# Mutating a minibinder against a cyclic nucleotide-binding domain

The site on this cyclic nucleotide-binding domain-containing protein from Gammaproteobacteria poses an awkward chemical problem. Its helices expose leucines, methionines and aromatic rings, interspersed with charged side chains and bordered by loops. A binder has to cover the greasy patches without stranding those charges away from water.

The target sequence: MLTDEQLKKYGFFKPLTDERAAAIVALAKTINLPADTEVLREGQQADNLYLVLEGRLSLAMYVPGRAPEKSIVSTISRGELLGWSALLPGRMWQATARTLKPPRLLAIDGTKLRELCDRDHEIGYAVMKHVLTVVGQRLAESRLQLLDMFAHPDG

The starting design, an 89-residue minibinder with three helices: MRRRRRSSDRRRQILQIFRKNLEVFREFMEYLKQLAKNSGDDYADEIEALVIGIKSLADFLEALEFLFEENGNDDDDDDAVDLIRLLLR

Predicted structure:
């Protein structure tokens, strides 16, 4: 069980009071998965938000005719979120996440968390702002990758 | 031809991820705006910064999609870089 002090080391929990962090943890389970395991599959119903406590996962979007390992577009490491689509009604996973280094994940029920966000707006604001920060960081990274791929190398 | 298609596939893949994440970003931003209104809170400056940020990212996506739709030709890559640099200001 993570202590209050340990939870505050994760950006997801840092802006929350101990009481509010505990309310989120009450909706969650800690899971351990072996390497080479699909956690999210593109096209399936989004159900859980995951926080990576330890380990590493790959994120891939498949292109027809391309080998699965060549479809990897990023990795997800300790402290990072995975599966934020679970907070949006009716959303399907938009990518496939597979374990690389056996992870320990905090799996948070997406429906229950969204309901909690609606009831406690301090939780709601903190959670949604954090998700926006993470998605924004992913967008910024993607923008740099695209710019690099368009630009000729400094060579 | 094969080298060009492999590079184009990678760029299309990253662009699709960017588009999907921008759509998600916008949905979460709208939810955040609703939460801020309901709480009568002090988050207006943060929300304004997010709106400006998403507009900048949306303009970048639109420019890239325009360039991909017109361009099966490598000669336009320099124009694309200049346009992207302008949008990143």
């Amino acid at each position: 069980m993570l202590t209050d002090e340990q939870l505050k080391k994760y950006g997801f929990f840092k802006p929350l009071t101990d009481e509010r962090a505990a309310a989120i943890v009450a909706l969650a389970k800690t899971i351990n998965l072996p390497a080479d395991t699909e956690v999210l599959r593109e096209g399936q119903q989004a159900d859980n938000l995951y926080l990576v406590l330890e380990g590493r996962l790959s994120l891939a979007m498949y292109v027809p005719g391309r080998a699965p390992e060549k479809s990897i577009v990023s990795t997800i490491s300790r402290g990072e979120l995975l599966g934020w689509s679970a907070l949006l009604p009716g959303r399907m996973w938009q990518a496939t996440a597979r374990t690389l280094k056996p992870p320990r994940l905090l799996a948070i029920d997406g429906t229950k968390l969204r309901e909690l966000c609606d009831r406690d707006h301090e939780i709601g604001y903190a959670v949604m702002k954090h998700v926006l920060t993470v998605v924004g960081q992913r967008l910024a990274e993607s923008r740099l990758q695209l710019l690099d791929m368009f630009a000729h190398p400094d060579g | 031809m094969r080298r060009r298609r492999r590079s184009s596939d990678r760029r299309r893949q990253i662009l699709q991820i960017f588009r999907k994440n921008l759509e998600v970003f916008r949905e979460f931003m709208e939810y955040l705006k609703q939460l801020a209104k309901n709480s009568g809170d002090d988050y207006a400056d943060e929300i304004e910064a997010l709106v400006i940020g998403i507009k900048s990212l949306a303009d970048f996506l639109e420019a890239l999609e325009f360039l991909f739709e017109e361009n099966g030709n490598d000669d336009d890559d320099d124009d694309a870089v200049d346009l992207i640099r302008l949008l990143l200001r």

Every structure and binding outcome here comes from a prediction model, with nothing measured at the bench. At each step, a script mutates the best design so far, the incumbent, and the variant is compared with it. Target residues are always identified as the target's, and all others belong to the binder.

## Step 1: proline in place of Leu22, asparagine in place of Leu88

Do these mutations undermine the starting design's predicted binding?

Result: Yes, severely, and both are discarded. Leu22, in the first helix, touches target Leu139, while Leu88, in the third, lies against target Arg143 and Leu147. The variant has no reliable pose to inspect. Proline disrupts helices and asparagine gives up a greasy surface, so either could be responsible.

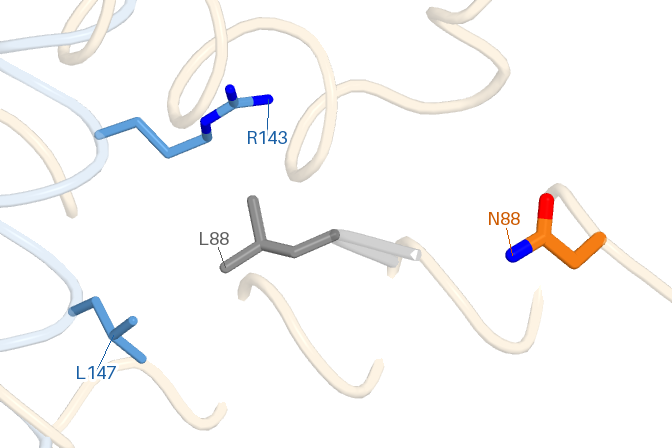
Asparagine in place of Leu88 near target Arg143 and Leu147, with the variant overlaid on the earlier pose, the old side chain gray, the new one orange and target residues blue. In every panel, a dashed line is a polar contact in that particular model; the discussion ignores those that don't recur across predictions.

## Step 2: lysine in place of Phe25, glutamate in place of Ser39

True or false: this variant is predicted to bind less tightly than the incumbent.

Result: True, so the starting design stays. Phe25 covers target Leu132, Val135, Gly136 and Leu139, and Ser39, farther along the first helix, meets target His121. Again the model cannot place the variant confidently. Burying lysine's charge in that nonpolar patch would probably be costly, though the glutamate may contribute.

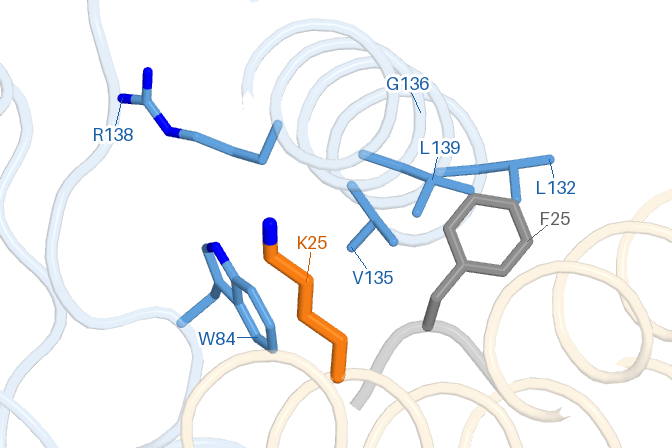
Lysine in place of Phe25, with target Trp84, Leu132, Val135, Gly136, Arg138 and Leu139.

## Step 3: leucine in place of Ile14

Does the Leu14 variant show enhanced predicted affinity?

Result: Yes, and it becomes the incumbent. Ile14, in the first helix, contacts target Ser142 and Leu146, whereas leucine contacts target Leu146 and Met149. Moving the branch point away from the backbone trades a polar neighbor for a greasy one and generally suits a helix better. Both effects may help.

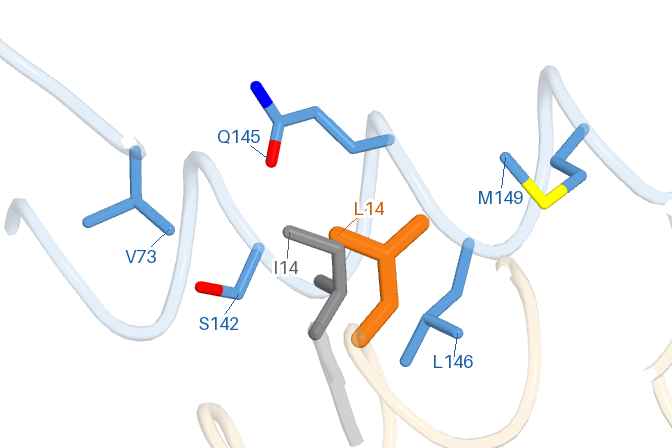
Leucine in place of Ile14, with target Val73, Ser142, Gln145, Leu146 and Met149.

## Step 4: tyrosine in place of Phe18, leucine in place of Ser39, serine in place of Ile54

Does this trio undermine the incumbent's predicted binding?

Result: No, it builds on it substantially, and all three carry forward. Tyr18 keeps phenylalanine's contacts with target Leu139, Ser142, Arg143 and Leu146. Position 54, in the second helix, has no consistent target partner before or after. The clearest change is at 39, where serine only grazes target His121 but leucine also reaches target Glu122 and Tyr125. That added coverage is a plausible explanation, although no mutation is tested alone.

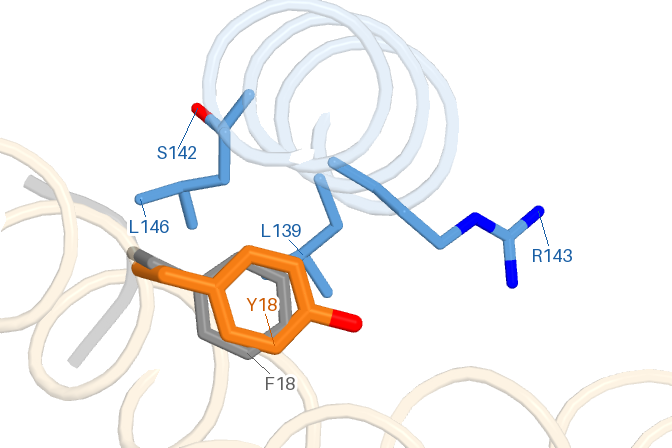
Tyrosine in place of Phe18, with target Leu139, Ser142, Arg143 and Leu146.

## Step 5: histidine in place of Lys20

True or false: the His20 variant is expected to bind less tightly.

Result: False. Predicted binding is roughly equal, and lysine stays. Lys20 only brushes target Glu42 and Gln94, while histidine rests its ring against target Gln94. This polar edge seems to offer little reward for the closer contact.

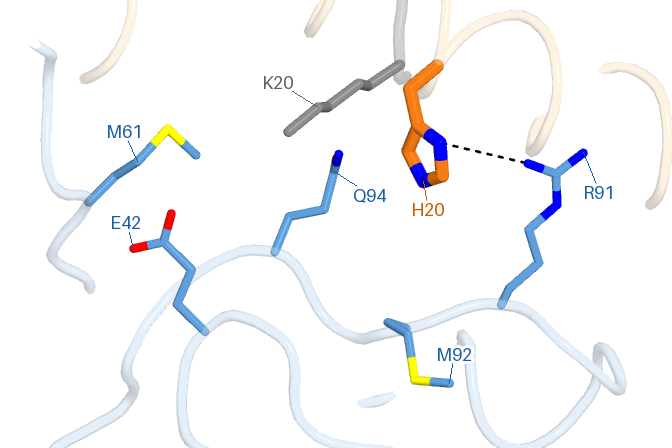
Histidine in place of Lys20, with target Glu42, Met61, Arg91, Met92 and Gln94.

## Step 6: proline in place of Leu14, valine in place of Leu57, leucine in place of Phe60

Does this variant show enhanced affinity in the model?

Result: No, predicted affinity is greatly diminished, and the incumbent holds. Pro14 keeps target Leu146 and Met149 but loses target Gln145. In the second helix, Val57 no longer holds target Leu139, and Leu60 keeps target Arg143 and Leu147 but loses Leu146. Smaller side chains and a helix-disrupting proline probably loosen the fit together.

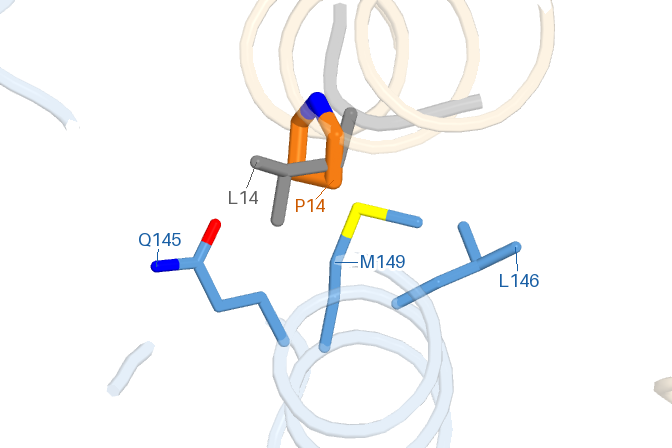
Proline in place of Leu14, with target Gln145, Leu146 and Met149.

## Step 7: tryptophan in place of Phe28, phenylalanine in place of Ala36, glutamine in place of Leu39

Do these first-helix mutations undermine the incumbent's modelled grip?

Result: Yes, badly, and none is kept. Trp28 occupies the same pocket as phenylalanine, among target Trp84, Leu87, Leu88, Met128 and Val131. Ala36 hardly reaches target Tyr125, whereas Phe36 presses on it and on target His121 and Gly124. Gln39 swaps leucine's broad coverage for a hydrogen bond to target His121. Nearby Leu32 loses target Met128 and Lys129, suggesting that the larger rings crowd the interface, though losing Leu39 could matter as much.

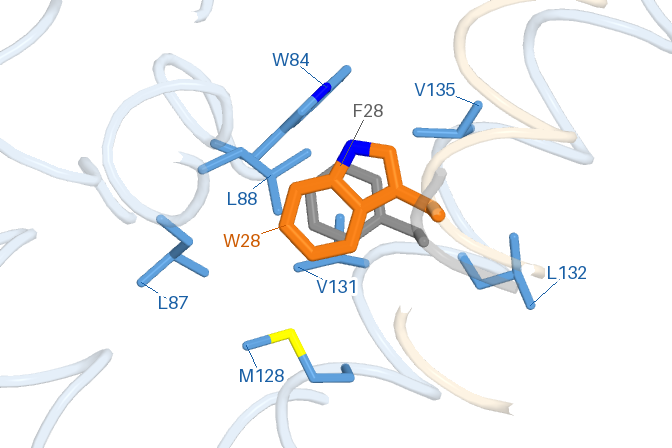
Tryptophan in place of Phe28, with target Trp84, Leu87, Leu88, Met128, Val131, Leu132 and Val135.

## Step 8: tyrosine in place of Arg10

True or false: the Tyr10 variant has weaker predicted binding.

Result: False. The two are about level, and arginine remains. Arg10, early in the first helix, touches target Met149 but sits near the like charge of target Arg66. Tyrosine keeps the contact and removes that repulsion, yet Ser7 loses its hydrogen bond to the backbone of target Pro153. The effects may cancel.

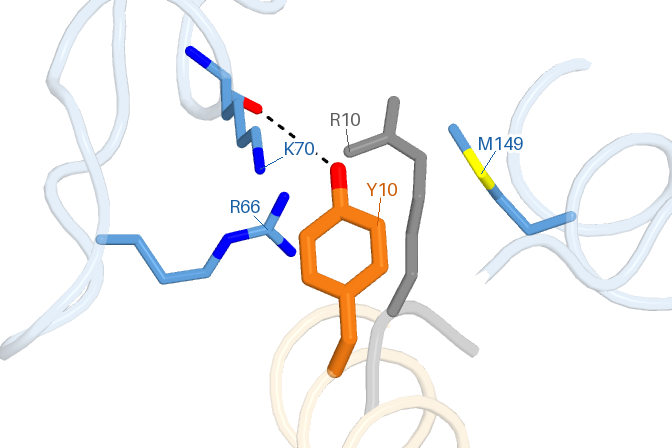
Tyrosine in place of Arg10, with target Arg66, Lys70 and Met149.

## Step 9: tyrosine in place of Leu35

Is predicted affinity enhanced in the Tyr35 variant?

Result: No, it is comparable, and leucine stays. Leu35, late in the first helix, contacts target His121, Gly124 and Met128. Tyrosine keeps the last two and reaches target Cys117, hydrogen bonding to its backbone. Meanwhile, Phe25 and Phe28 lose some of their packing, which may offset the new bond.

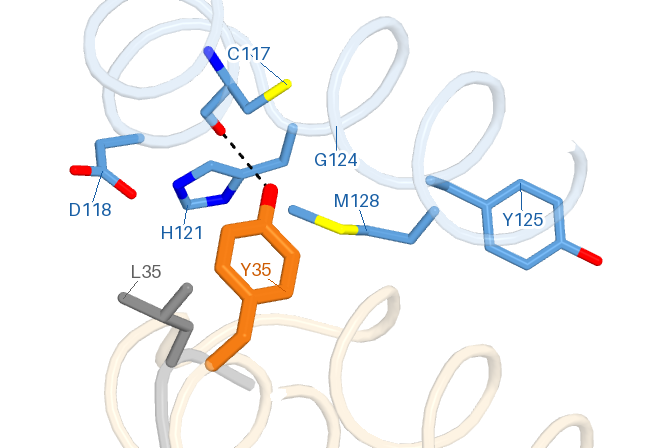
Tyrosine in place of Leu35, with the old binder overlaid on the new pose beside target Cys117, Asp118, His121, Gly124, Tyr125 and Met128.

## Step 10: isoleucine in place of Arg10, isoleucine in place of Leu57

Do the two isoleucines undermine the incumbent's predicted binding?

Result: No, they improve it, giving a new incumbent. Ile10 leaves target Met149 and settles against the target's loop residues Gly65, Arg66 and Pro153, with no charge to repel the arginine. Ile57 keeps target Leu139 and adds Ala140, while Ser7 gains a hydrogen bond to target Asp154. Removing the charge brings no net gain in step 8, so the new packing probably matters, but neither isoleucine can claim sole credit.

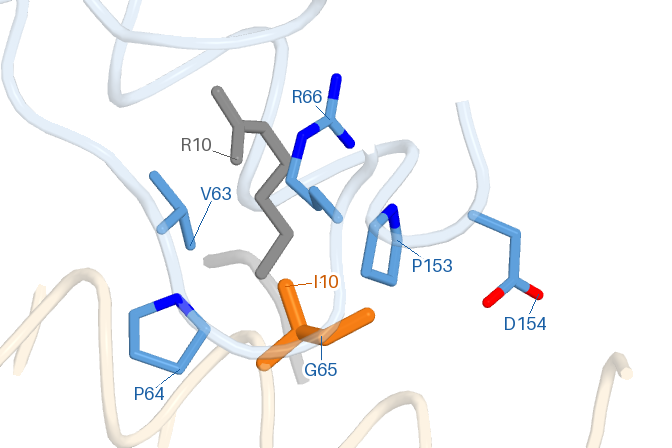
Isoleucine in place of Arg10, with the old binder overlaid on the new pose beside target Val63, Pro64, Gly65, Arg66, Pro153 and Asp154.

## Step 11: valine in place of Leu22

True or false: the Val22 variant is predicted to bind less tightly.

Result: True, by a wide margin, so it is dropped. Leu22 now only skims target Leu139, and valine actually makes firmer contact, so the local picture does not explain the loss. Farther away, Arg6 and Ile10 lose their hold on target Gly65. Valine, like the earlier proline, favors helices less than leucine and may unsettle the first helix.

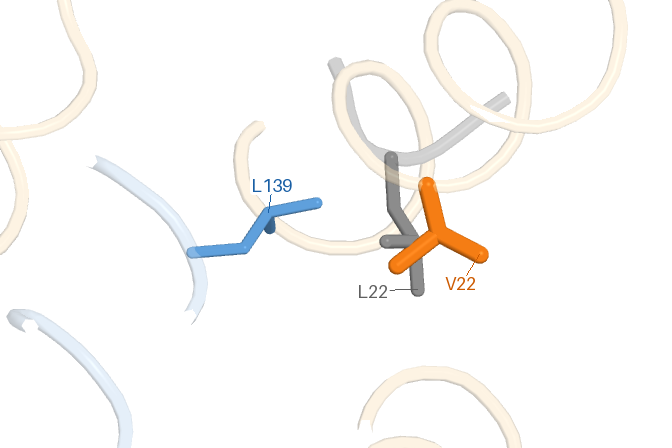
Valine in place of Leu22, with target Leu139.

## Step 12: lysine in place of Glu46, isoleucine in place of Phe68

Do these second-helix mutations enhance predicted affinity?

Result: No, it falls sharply, and both are rejected. Glu46 hydrogen bonds to target Tyr125 and forms a salt bridge with target Lys129. Lysine loses both interactions and carries the same charge as its former partner. Ile68 still touches target Phe150, as phenylalanine does, making the charge reversal the likelier cause, though it is not isolated.

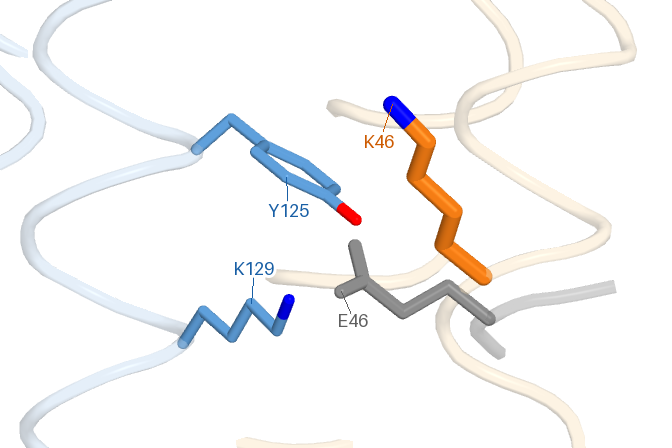
Lysine in place of Glu46, with target Tyr125 and Lys129.

## Step 13: isoleucine in place of Leu35

Does Ile35 undermine the incumbent's predicted hold on the target?

Result: Yes, and leucine remains. Both side chains touch target His121, Gly124 and Tyr125, but isoleucine misses target Met128. The tolerated tyrosine of step 9 keeps that contact, suggesting that reaching the methionine matters here.

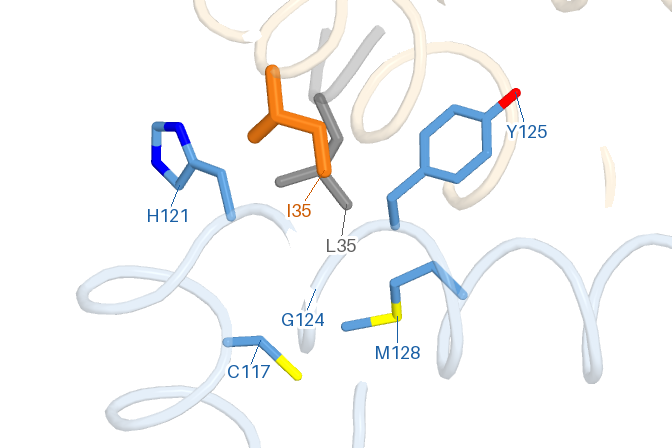
Isoleucine in place of Leu35, with target Cys117, His121, Gly124, Tyr125 and Met128.

## Step 14: isoleucine in place of Val24, tyrosine in place of Leu32

True or false: this variant binds less tightly in the model.

Result: True. Predicted binding is much weaker, and the incumbent stands. Ile24 firms up valine's glancing contact with target Gln94. Tyr32 keeps leucine's partners, target Tyr125, Met128 and Lys129, while adding target Leu132 and a hydrogen bond to target Tyr125. However, Arg6 and Ser7 lose their hydrogen bonds to the target's loops. The extra bulk may shift the helix, trading distant contacts for local ones.

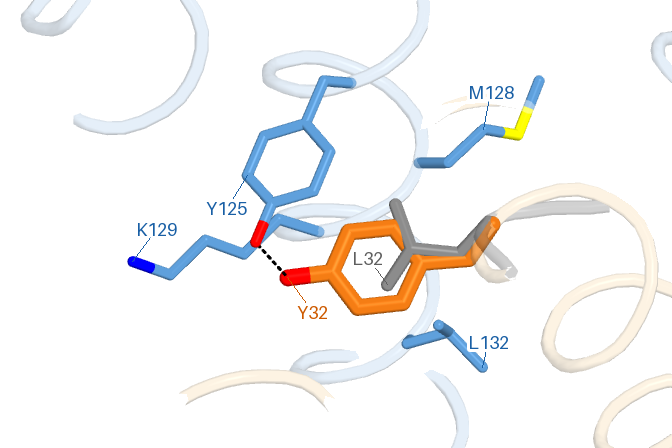
Tyrosine in place of Leu32, with target Tyr125, Met128, Lys129 and Leu132.

## Step 15: aspartate in place of Lys20, valine in place of Phe25, threonine in place of Leu61

Does this variant show enhanced computed affinity?

Result: No, it is much diminished, and nothing carries forward. Asp20, like lysine, scarcely meets target Gln94. Val25 retains target Leu132 and Val135 but loses Gly136 and Leu139, probably leaving the patch underfilled. Neither residue at 61 steadily contacts the target, though threonine could weaken the binder's own fold and share the blame.

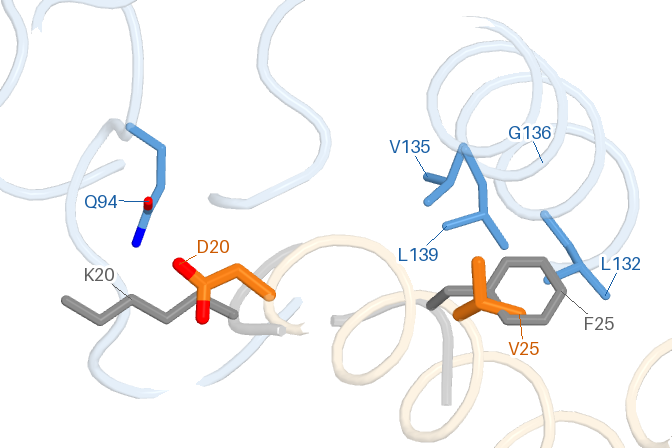
Valine in place of Phe25 and aspartate in place of Lys20, with target Gln94, Leu132, Val135, Gly136 and Leu139.

## Step 16: isoleucine in place of Leu88

Does Ile88 undermine the incumbent's predicted binding?

Result: Yes, so it is set aside. Leu88 rests on target Arg143 and Leu144. With isoleucine the pose shifts, putting this residue against target Leu59, Met61, Ile72 and Ser74, and Arg6 and Ser7 lose their loop hydrogen bonds. Leucine's shape may help seat the third helix, which would also fit step 1.

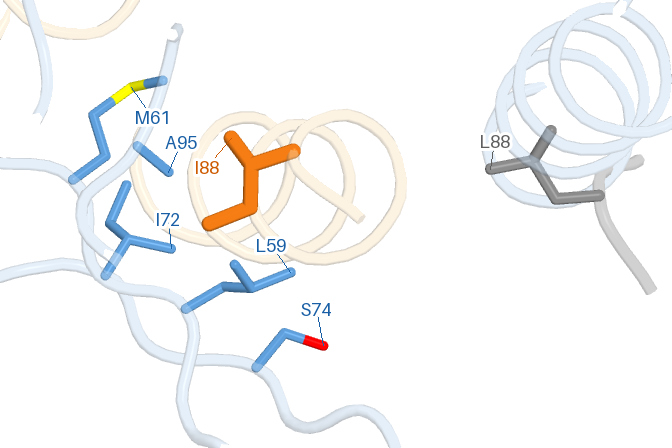
Isoleucine in place of Leu88, with the old binder overlaid on the new pose beside target Leu59, Met61, Ile72, Ser74 and Ala95.

## Step 17: leucine in place of Lys20, valine in place of Leu50

True or false: this variant is expected to bind less tightly.

Result: True, with a large predicted loss, and both mutations are dropped. Position 20 remains at the fringe of target Gln94. Leu50, in the second helix, rests on target Leu132, which the shorter valine hardly reaches, and the Arg6 and Ser7 hydrogen bonds vanish again. A gap at 50 is a plausible cause, but Leu20 cannot be excluded.

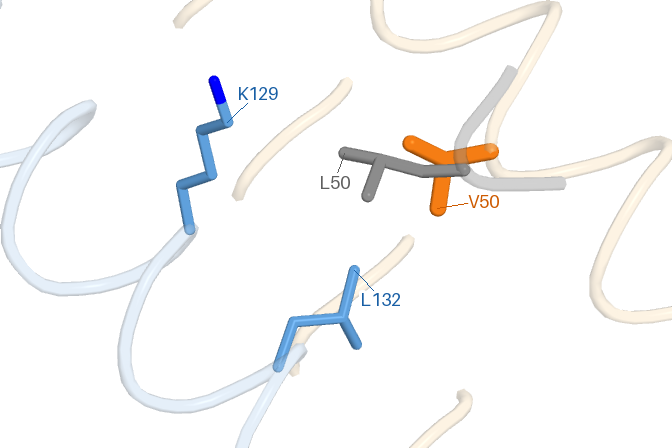
Valine in place of Leu50, with target Lys129 and Leu132.

## What this target wants from a binder

The best design is the incumbent from step 10, carrying Ile10, Leu14, Tyr18, Leu39, Ser54 and Ile57. It has a confidently modelled interface and is predicted to bind far better than the start.

Its sequence: MRRRRRSSDIRRQLLQIYRKNLEVFREFMEYLKQLAKNLGDDYADEIEALVIGSKSIADFLEALEFLFEENGNDDDDDDAVDLIRLLLR

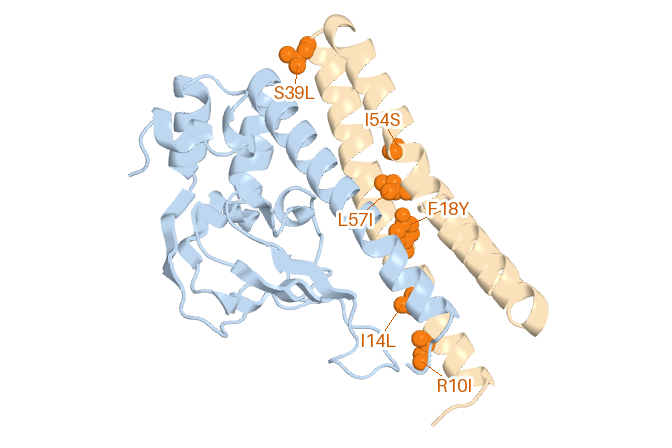
The final complex, with the target pale blue, the binder pale orange and side chains that differ from the start as orange spheres.

The predictions favor a long nonpolar face on the first helix. Leu14 covers target Leu146 and Met149, rings at 18, 25 and 28 occupy the central greasy patches, and leucines at 32, 35 and 39 surround target Tyr125. Leu50, Ile57, Phe60 and Leu88 support that face from the other helices. Leucine's value is clearest at 14, 22, 35 and 88, where single mutations test it, while the other preferences rest on combined changes or modelled contacts.

Around this core, the predictions favor an acid at 46 facing target Lys129, and an uncharged, branched side chain at 10 beside target Arg66, with Arg6 and Ser7 hydrogen bonding to the target's loops. They disfavor variants with helical prolines, charge at 25, shortened core side chains or larger rings at 28, 32 and 36. Even swapping leucine for isoleucine can lower predicted affinity, so shape deserves as much attention as greasiness.